# Nanobody designs against a PTS EIIA type-1 domain

The target is a PTS EIIA type-1 domain-containing protein from Buchananella hordeovulneris.

Target sequence: MSLRLSSPLSGTIVALPEVPDAAFADELLGPTLAIAPSPGEHAVRAPCAGRVFKLHPHAFVLATADRLVLVHLGIDTLHLRGEGFTLHVAADDAVSAGQLLVTWDTAVARTRGLSPLTPVVALDGSKLRRKAKPGQVVQTGDLLAIWP

Starting nanobody, numbered sequentially: QVQLVESGGGLVQAGGSLRLSCAASGRVSSLYIMGWFRQAQGKEREFVATIILDIDLPYYTNSVKGRFTISRDDATNTVYLQMNSLKPEDTAIYYCAAGTPVRTRLLHKRSLYDYWGQGTQVTVSS

A model of the two together, with the target as the first chain:
Amino acid sequence: MSLRLSSPLSGTIVALPEVPDAAFADELLGPTLAIAPSPGEHAVRAPCAGRVFKLHPHAFVLATADRLVLVHLGIDTLHLRGEGFTLHVAADDAVSAGQLLVTWDTAVARTRGLSPLTPVVALDGSKLRRKAKPGQVVQTGDLLAIWP
Amino acid sequence: QVQLVESGGGLVQAGGSLRLSCAASGRVSSLYIMGWFRQAQGKEREFVATIILDIDLPYYTNSVKGRFTISRDDATNTVYLQMNSLKPEDTAIYYCAAGTPVRTRLLHKRSLYDYWGQGTQVTVSS
Repeated sequence: MSLRLSSPLSGTIVALPEVPDAAFADELLGPTLAIAPSPGEHAVRAPCAGRVFKLHPHAFVLATADRLVLVHLGIDTLHLRGEGFTLHVAADDAVSAGQLLVTWDTAVARTRGLSPLTPVVALDGSKLRRKAKPGQVVQTGDLLAIWP
Repeated sequence: QVQLVESGGGLVQAGGSLRLSCAASGRVSSLYIMGWFRQAQGKEREFVATIILDIDLPYYTNSVKGRFTISRDDATNTVYLQMNSLKPEDTAIYYCAAGTPVRTRLLHKRSLYDYWGQGTQVTVSS
């Protein structure tokens, strides 16, 4: 079954070499798209339905069937230790596509000199059909990719 | 530079348990993954388990799934391998390994790990 991945927030798709973390830029964790969020606070929403498998203020992993989807909010943002993030769900919660998971004030990361670029990763996947391209502006809920 | 020191190996009866520890020191903020490999006498070093440090996401080789659990303590830069239901086939030298970002999606591949410990012996007797 293919899985449709929607944008968890509004912004602009960026080319992966622009991501300042080689693990994401080189797709070491799996096929990846990256979003440069628009300025300000975001209601970060689930890119697909699933169960919250991992949950941190700065990142979450959703499980659906045998697939794991990572959304990583910013780069090196674990060092913010939760500042700028508000969680609205708990680990093991069942969530719907588009459900609010995290409120994120991107200004906190920017003020601390951290990149707000946001990878969306098909963890350990072999193939991703990308529907959004670098330079494209996306809104929350727009189709980013299909994981066949 | 990163240094890795393993501990917790030993002799245990089949069906028993051991917990291995690996303490990392040095430039640990650059690490992306930490994990365990093992090498039985006369065999090649094989992947056992690894954890993606940023998100605490574990990966296991199939033969240890359900029996071994990898975890970490962020405050002490230590990863653990809890080994339950041990079998004689688990007898090996266990090596802690750590890496910075690499170019492949094959997290089980030995070449992805830049730093290695000296190993700790685990012996499982019947």

All structures and binding effects here come from computation rather than measurement.

## CDR2 and its neighbours

Design 1 puts lysine in place of the binder's Tyr32, isoleucine in place of Asp54 and glycine in place of Asp56. Scoring it suggests poorer binding than the starting nanobody, which remains the parent. In the parent, Tyr32 in CDR1 rests on target Ala23. In CDR2, Asp54 hydrogen-bonds to target His58 and His72, and the Asp56 backbone bonds to target Lys54. The variant has no reliable pose, possibly because isoleucine cannot supply the side-chain bonds to the histidines.

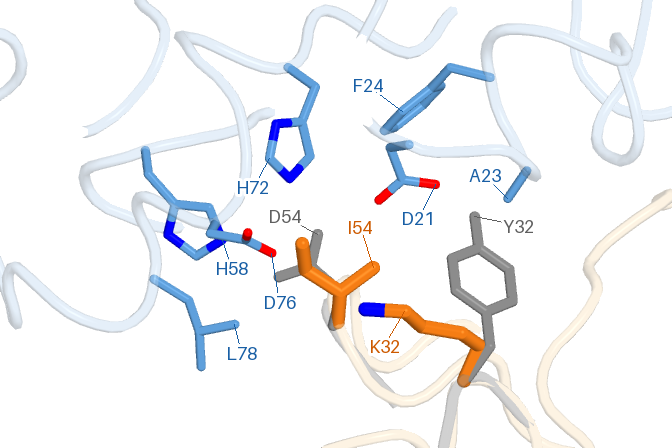
Isoleucine for Asp54 and lysine for Tyr32, overlaid on the parent's pose near target Ala23, His58 and His72, with old side chains gray, new ones orange and target residues blue. In every panel, a dashed line is a polar contact in that particular model; some don't hold up in repeat predictions, and the text doesn't count them.

With asparagine in place of Asp54 and tyrosine in place of Pro58, design 2 is predicted to bind far less tightly. No dependable pose emerges. Asparagine keeps aspartate's shape but drops the charge that may suit the target's histidines. Pro58 has no regular contact in the parent, though it could be shaping CDR2.

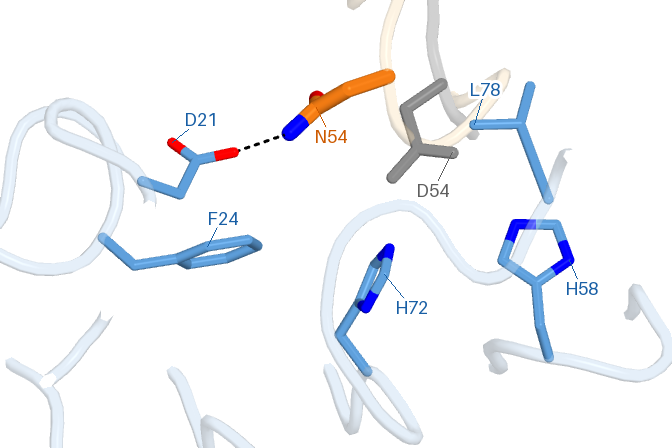
Asparagine for Asp54, with target His58, His72 and Leu78.

Design 3 has phenylalanine in place of Ile55, asparagine in place of Asp56 and lysine in place of Leu57. It is predicted to be much looser than the parent. Ile55 normally lies against target His56 and Leu70, and Leu57 against target Leu123. A bulky ring and a charge may fit these largely nonpolar spots badly, but the variant's position is too uncertain to tell.

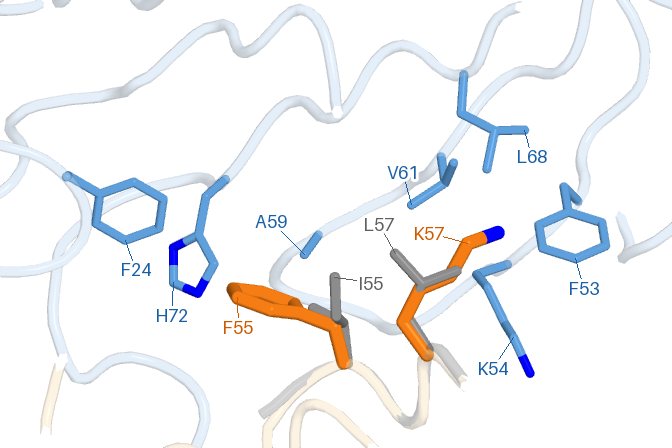
Phenylalanine for Ile55 and lysine for Leu57, overlaid on the parent's pose near target Phe53, Ala59 and Leu68.

## Around target Leu28 and Leu29

In design 4, alanine in place of Ile52 with aspartate in place of Thr104 is a large predicted loss for binding. In the parent, Ile52 in CDR2 leans on target Leu29, and Thr104 in CDR3 grazes target Leu28. Less nonpolar surface and a new charge beside these leucines could both contribute to the lack of a settled pose.

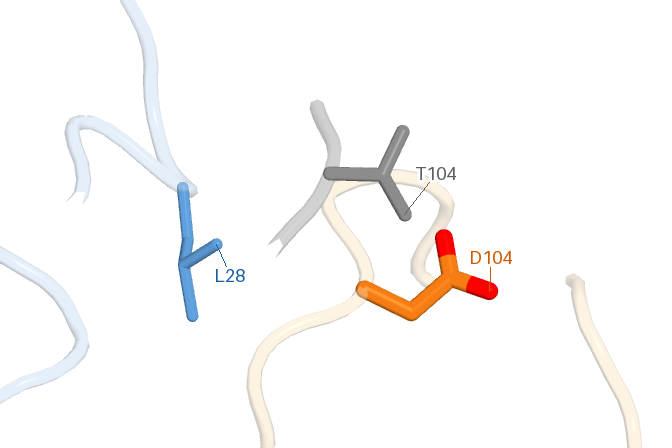
Aspartate for Thr104, with target Leu28.

Under asparagine in place of Arg103 and tyrosine in place of His108, the computed affinity of design 5 moves upward. It becomes the parent. Arg103 brushes target Asp26, whereas Asn103 brushes Leu28, and neither residue at 108 holds a contact. The binder shifts and Ile52 leaves target Leu29. Thr104 now meets that leucine and forms a backbone-to-backbone hydrogen bond with Leu28, while Tyr59 gains a bond to target Asp124. The gain plausibly comes from this new seating, which either substitution might cause.

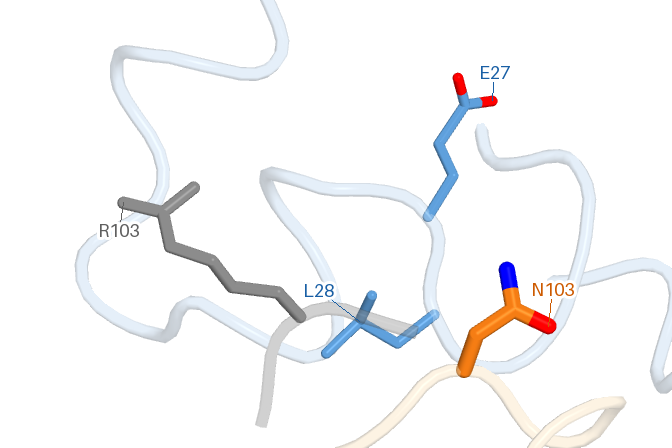
Asparagine for Arg103, with the old binder overlaid on the new pose beside target Glu27 and Leu28.

## Around target Ala23 and Phe53

Scoring design 6, with valine in place of Tyr32 and phenylalanine in place of Leu57, suggests far poorer binding. Tyr32 touches target Ala23 in the parent, and Leu57 now sits against target Phe53 and Leu123. The variant cannot be placed reliably. Phenylalanine is hydrophobic too, so any problem at 57 is probably one of size or shape.

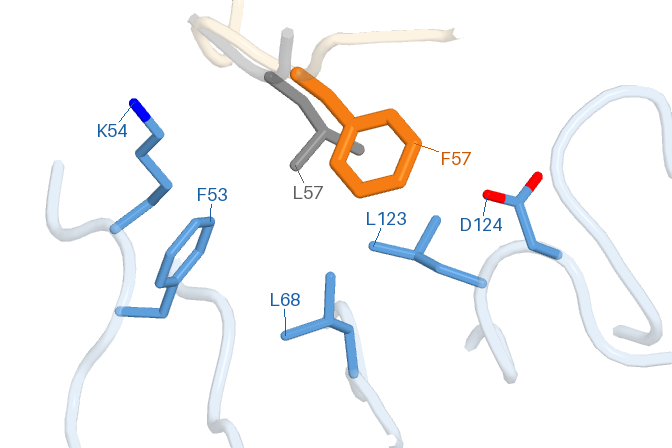
Phenylalanine for Leu57, with target Phe53, Leu68 and Leu123.

With glutamate in place of Asp54, phenylalanine in place of Leu57 and glutamate in place of Arg105, design 7 appears in the model to bind much less tightly. Its pose is unresolved. Glutamate keeps the charge at 54 but may overreach the target's histidines. The ring at 57 is again suspect, as is reversing the charge of Arg105, which skims target Gly125 next to the acidic Asp124.

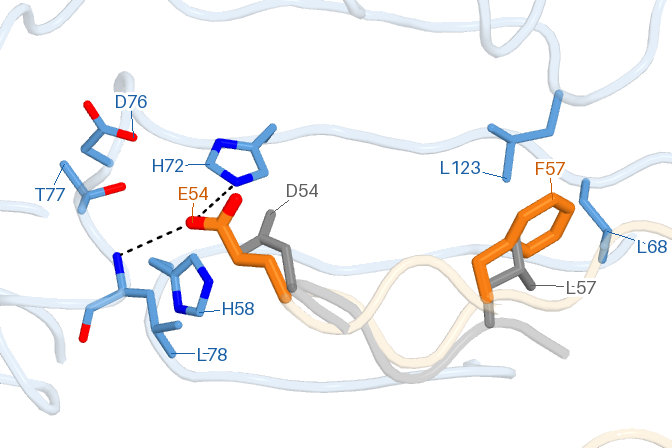
Glutamate for Asp54 and phenylalanine for Leu57, with target His58, His72 and Leu123.

Design 8 carries methionine in place of both Tyr32 and Pro101. It is predicted to be tighter than the parent and replaces it. Both old residues rest on target Ala23, and neither methionine keeps a lasting contact. Instead, Val102 settles against target Leu29 and Asn103 against Leu28. Giving up Ala23 may let CDR3 fit the leucines more closely.

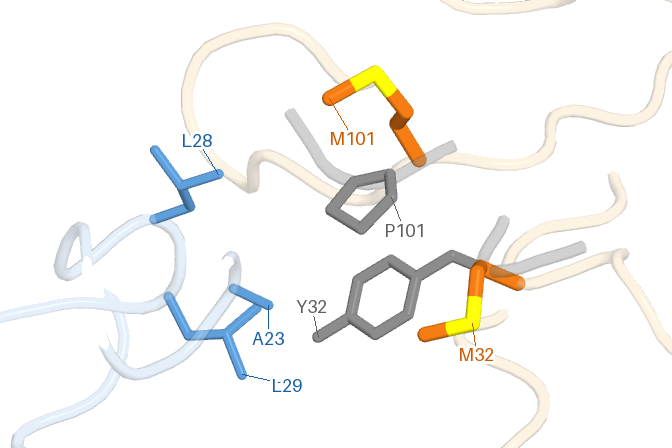
Methionines for Pro101 and Tyr32, with target Ala23, Leu28 and Leu29.

## Around target Leu70 and Asp124

In design 9, asparagine in place of Ile55 with leucine in place of Pro58 is a large computed loss for binding. In the parent, Ile55 contacts target Leu70 and bonds through its backbone to His56, while Pro58 now lies on target Phe53 and Lys54. No clear pose remains. A polar amide is probably a poor partner for Leu70, and removing proline may loosen the loop.

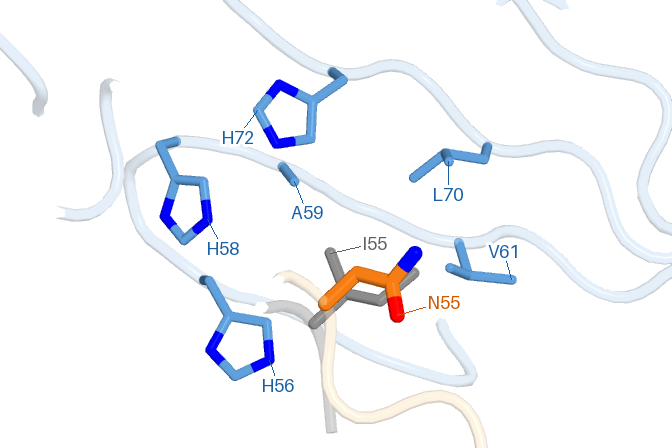
Asparagine for Ile55, overlaid on the parent's pose near target His56, Val61 and Leu70.

Under aspartate in place of Tyr59 and histidine in place of Asn103, the predicted affinity of design 10 falls steeply. His103 still touches target Leu28. Asp59, however, loses both the packing and the hydrogen bond that tyrosine makes with target Asp124. That loss is the likelier cause, perhaps worsened by repulsion between the acids.

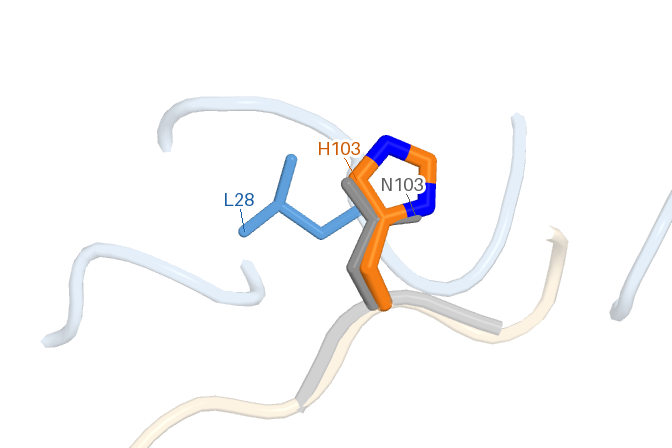
Histidine for Asn103, with target Leu28.

Scoring design 11, with phenylalanine in place of Asn103 and asparagine in place of Thr104, suggests much poorer binding. Phe103 stays on target Leu28. Asn104 keeps most of threonine's interactions, including the bond to target Asp124, but its side chain bonds to the backbone of Leu29 rather than Leu28. These small differences do not explain so large a drop.

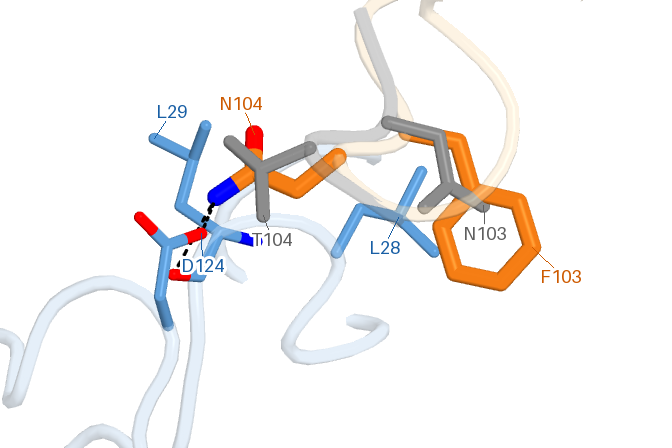
Asparagine for Thr104 and phenylalanine for Asn103, with target Leu28, Leu29 and Asp124.

## The edge of the interface

With lysine in place of Met32, glutamate in place of Leu106 and arginine in place of Lys109, design 12 is predicted to bind more tightly. It becomes the parent. Unlike methionine, Lys32 just reaches target Asp76, while CDR3 positions 106 and 109 stay out of regular contact. Charge attraction may help, but the contacts explain little. Lys32 also appears in design 1, so that earlier loss more likely stems from CDR2.

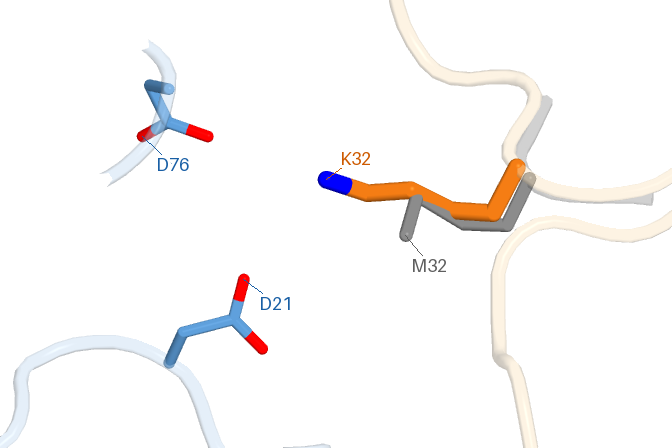
Lysine for Met32, with target Asp21 and Asp76.

## The target's histidines

Design 13 has serine in place of Asp54 and aspartate in place of Ile55. It is expected to be far looser than the parent, where Asp54 bonds to target His58 and His72 and rests on Leu78. The variant finds no convincing pose. Serine may be too short to bridge the histidines, and the relocated acid takes a spot facing the nonpolar Leu70.

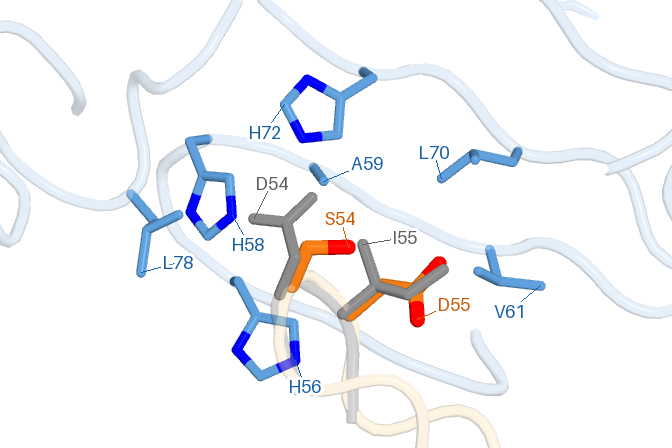
Serine for Asp54 and aspartate for Ile55, overlaid on the parent's pose near target His58, Leu70 and His72.

In design 14, arginine in place of both Ile55 and Tyr59, with proline in place of Val102, is a large predicted loss for binding. These positions normally meet target Leu70, Asp124 and Leu29, respectively, and the variant has no trustworthy pose. Arginine could in principle pair with Asp124, but at 55 it probably lacks the compact, nonpolar fit of isoleucine.

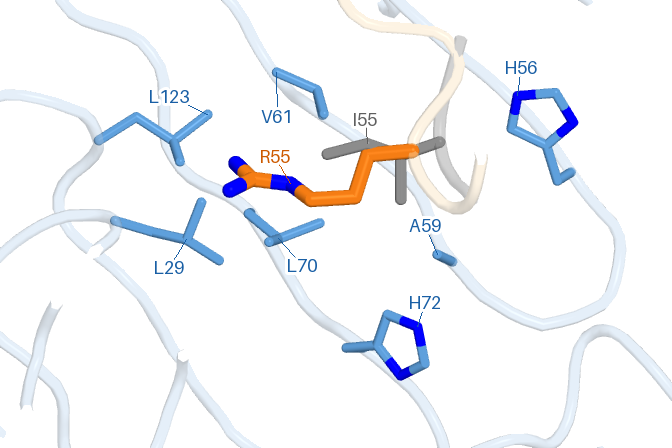
Arginine for Ile55, overlaid on the parent's pose near target His56, Leu70 and His72.

Under histidine in place of Asp54 and methionine in place of Thr104, the modelled affinity of design 15 drops sharply. His54 retains only a backbone bond to target His58. Met104 keeps its backbone bond to target Leu28 and touches Leu29 and Asp124, but lacks threonine's side-chain hydrogen bonds. Ile55 also loses its bond to target His56, and Tyr59 leaves Asp124. This suggests that the short polar side chains help seat their neighbours.

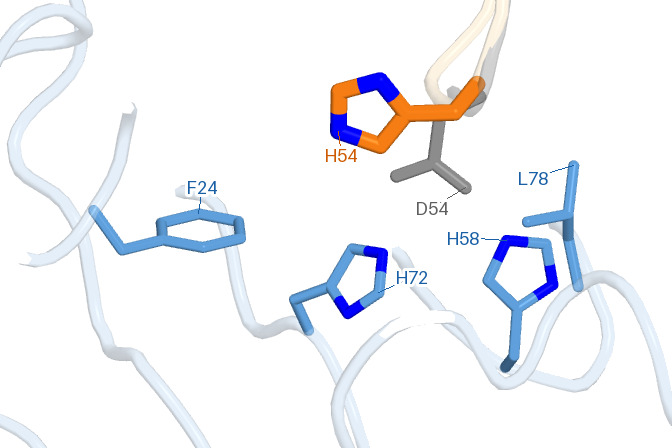
Histidine for Asp54, with target His58, His72 and Leu78.

## What the target favors

Design 12 is the best overall, with a confidently modelled interface and far better predicted binding than the start. It carries Lys32, Met101, Asn103, Glu106, Tyr108 and Arg109.

Final sequence: QVQLVESGGGLVQAGGSLRLSCAASGRVSSLKIMGWFRQAQGKEREFVATIILDIDLPYYTNSVKGRFTISRDDATNTVYLQMNSLKPEDTAIYYCAAGTMVNTRELYRRSLYDYWGQGTQVTVSS

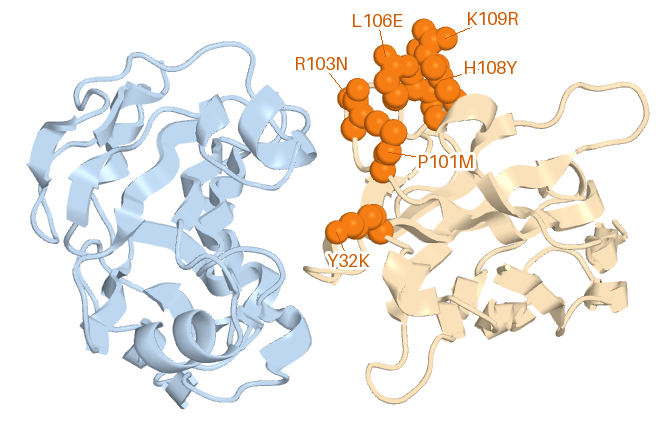
The final complex, with the target pale blue, the binder pale orange and side chains that differ from the start as orange spheres.

Every design combines substitutions, so preferences at single positions are inferences. In CDR2, the predictions favor a short acid at 54 for target His58 and His72, and compact aliphatic side chains at 55 for Leu70 and at 57 for Phe53 and Leu123. They also favor keeping Asp56, with its backbone bond to target Lys54, Pro58 against Phe53, and Tyr59 as a hydrogen-bond donor to Asp124.

In CDR3, they favor valine at 102 against target Leu29, a modest side chain such as asparagine at 103 against Leu28, and threonine at 104, whose hydroxyl can bond to the Leu28 backbone and Asp124. Arg105 adds a bond to the target's Gly125 backbone.

The predictions argue against replacing Asp54 or Thr104, putting charge or aromatic bulk at 55 or 57, and placing a charge at 59. Contact with target Ala23 appears dispensable, and the room for change lies mostly at the margins, at binder positions 32, 101, 106, 108 and 109.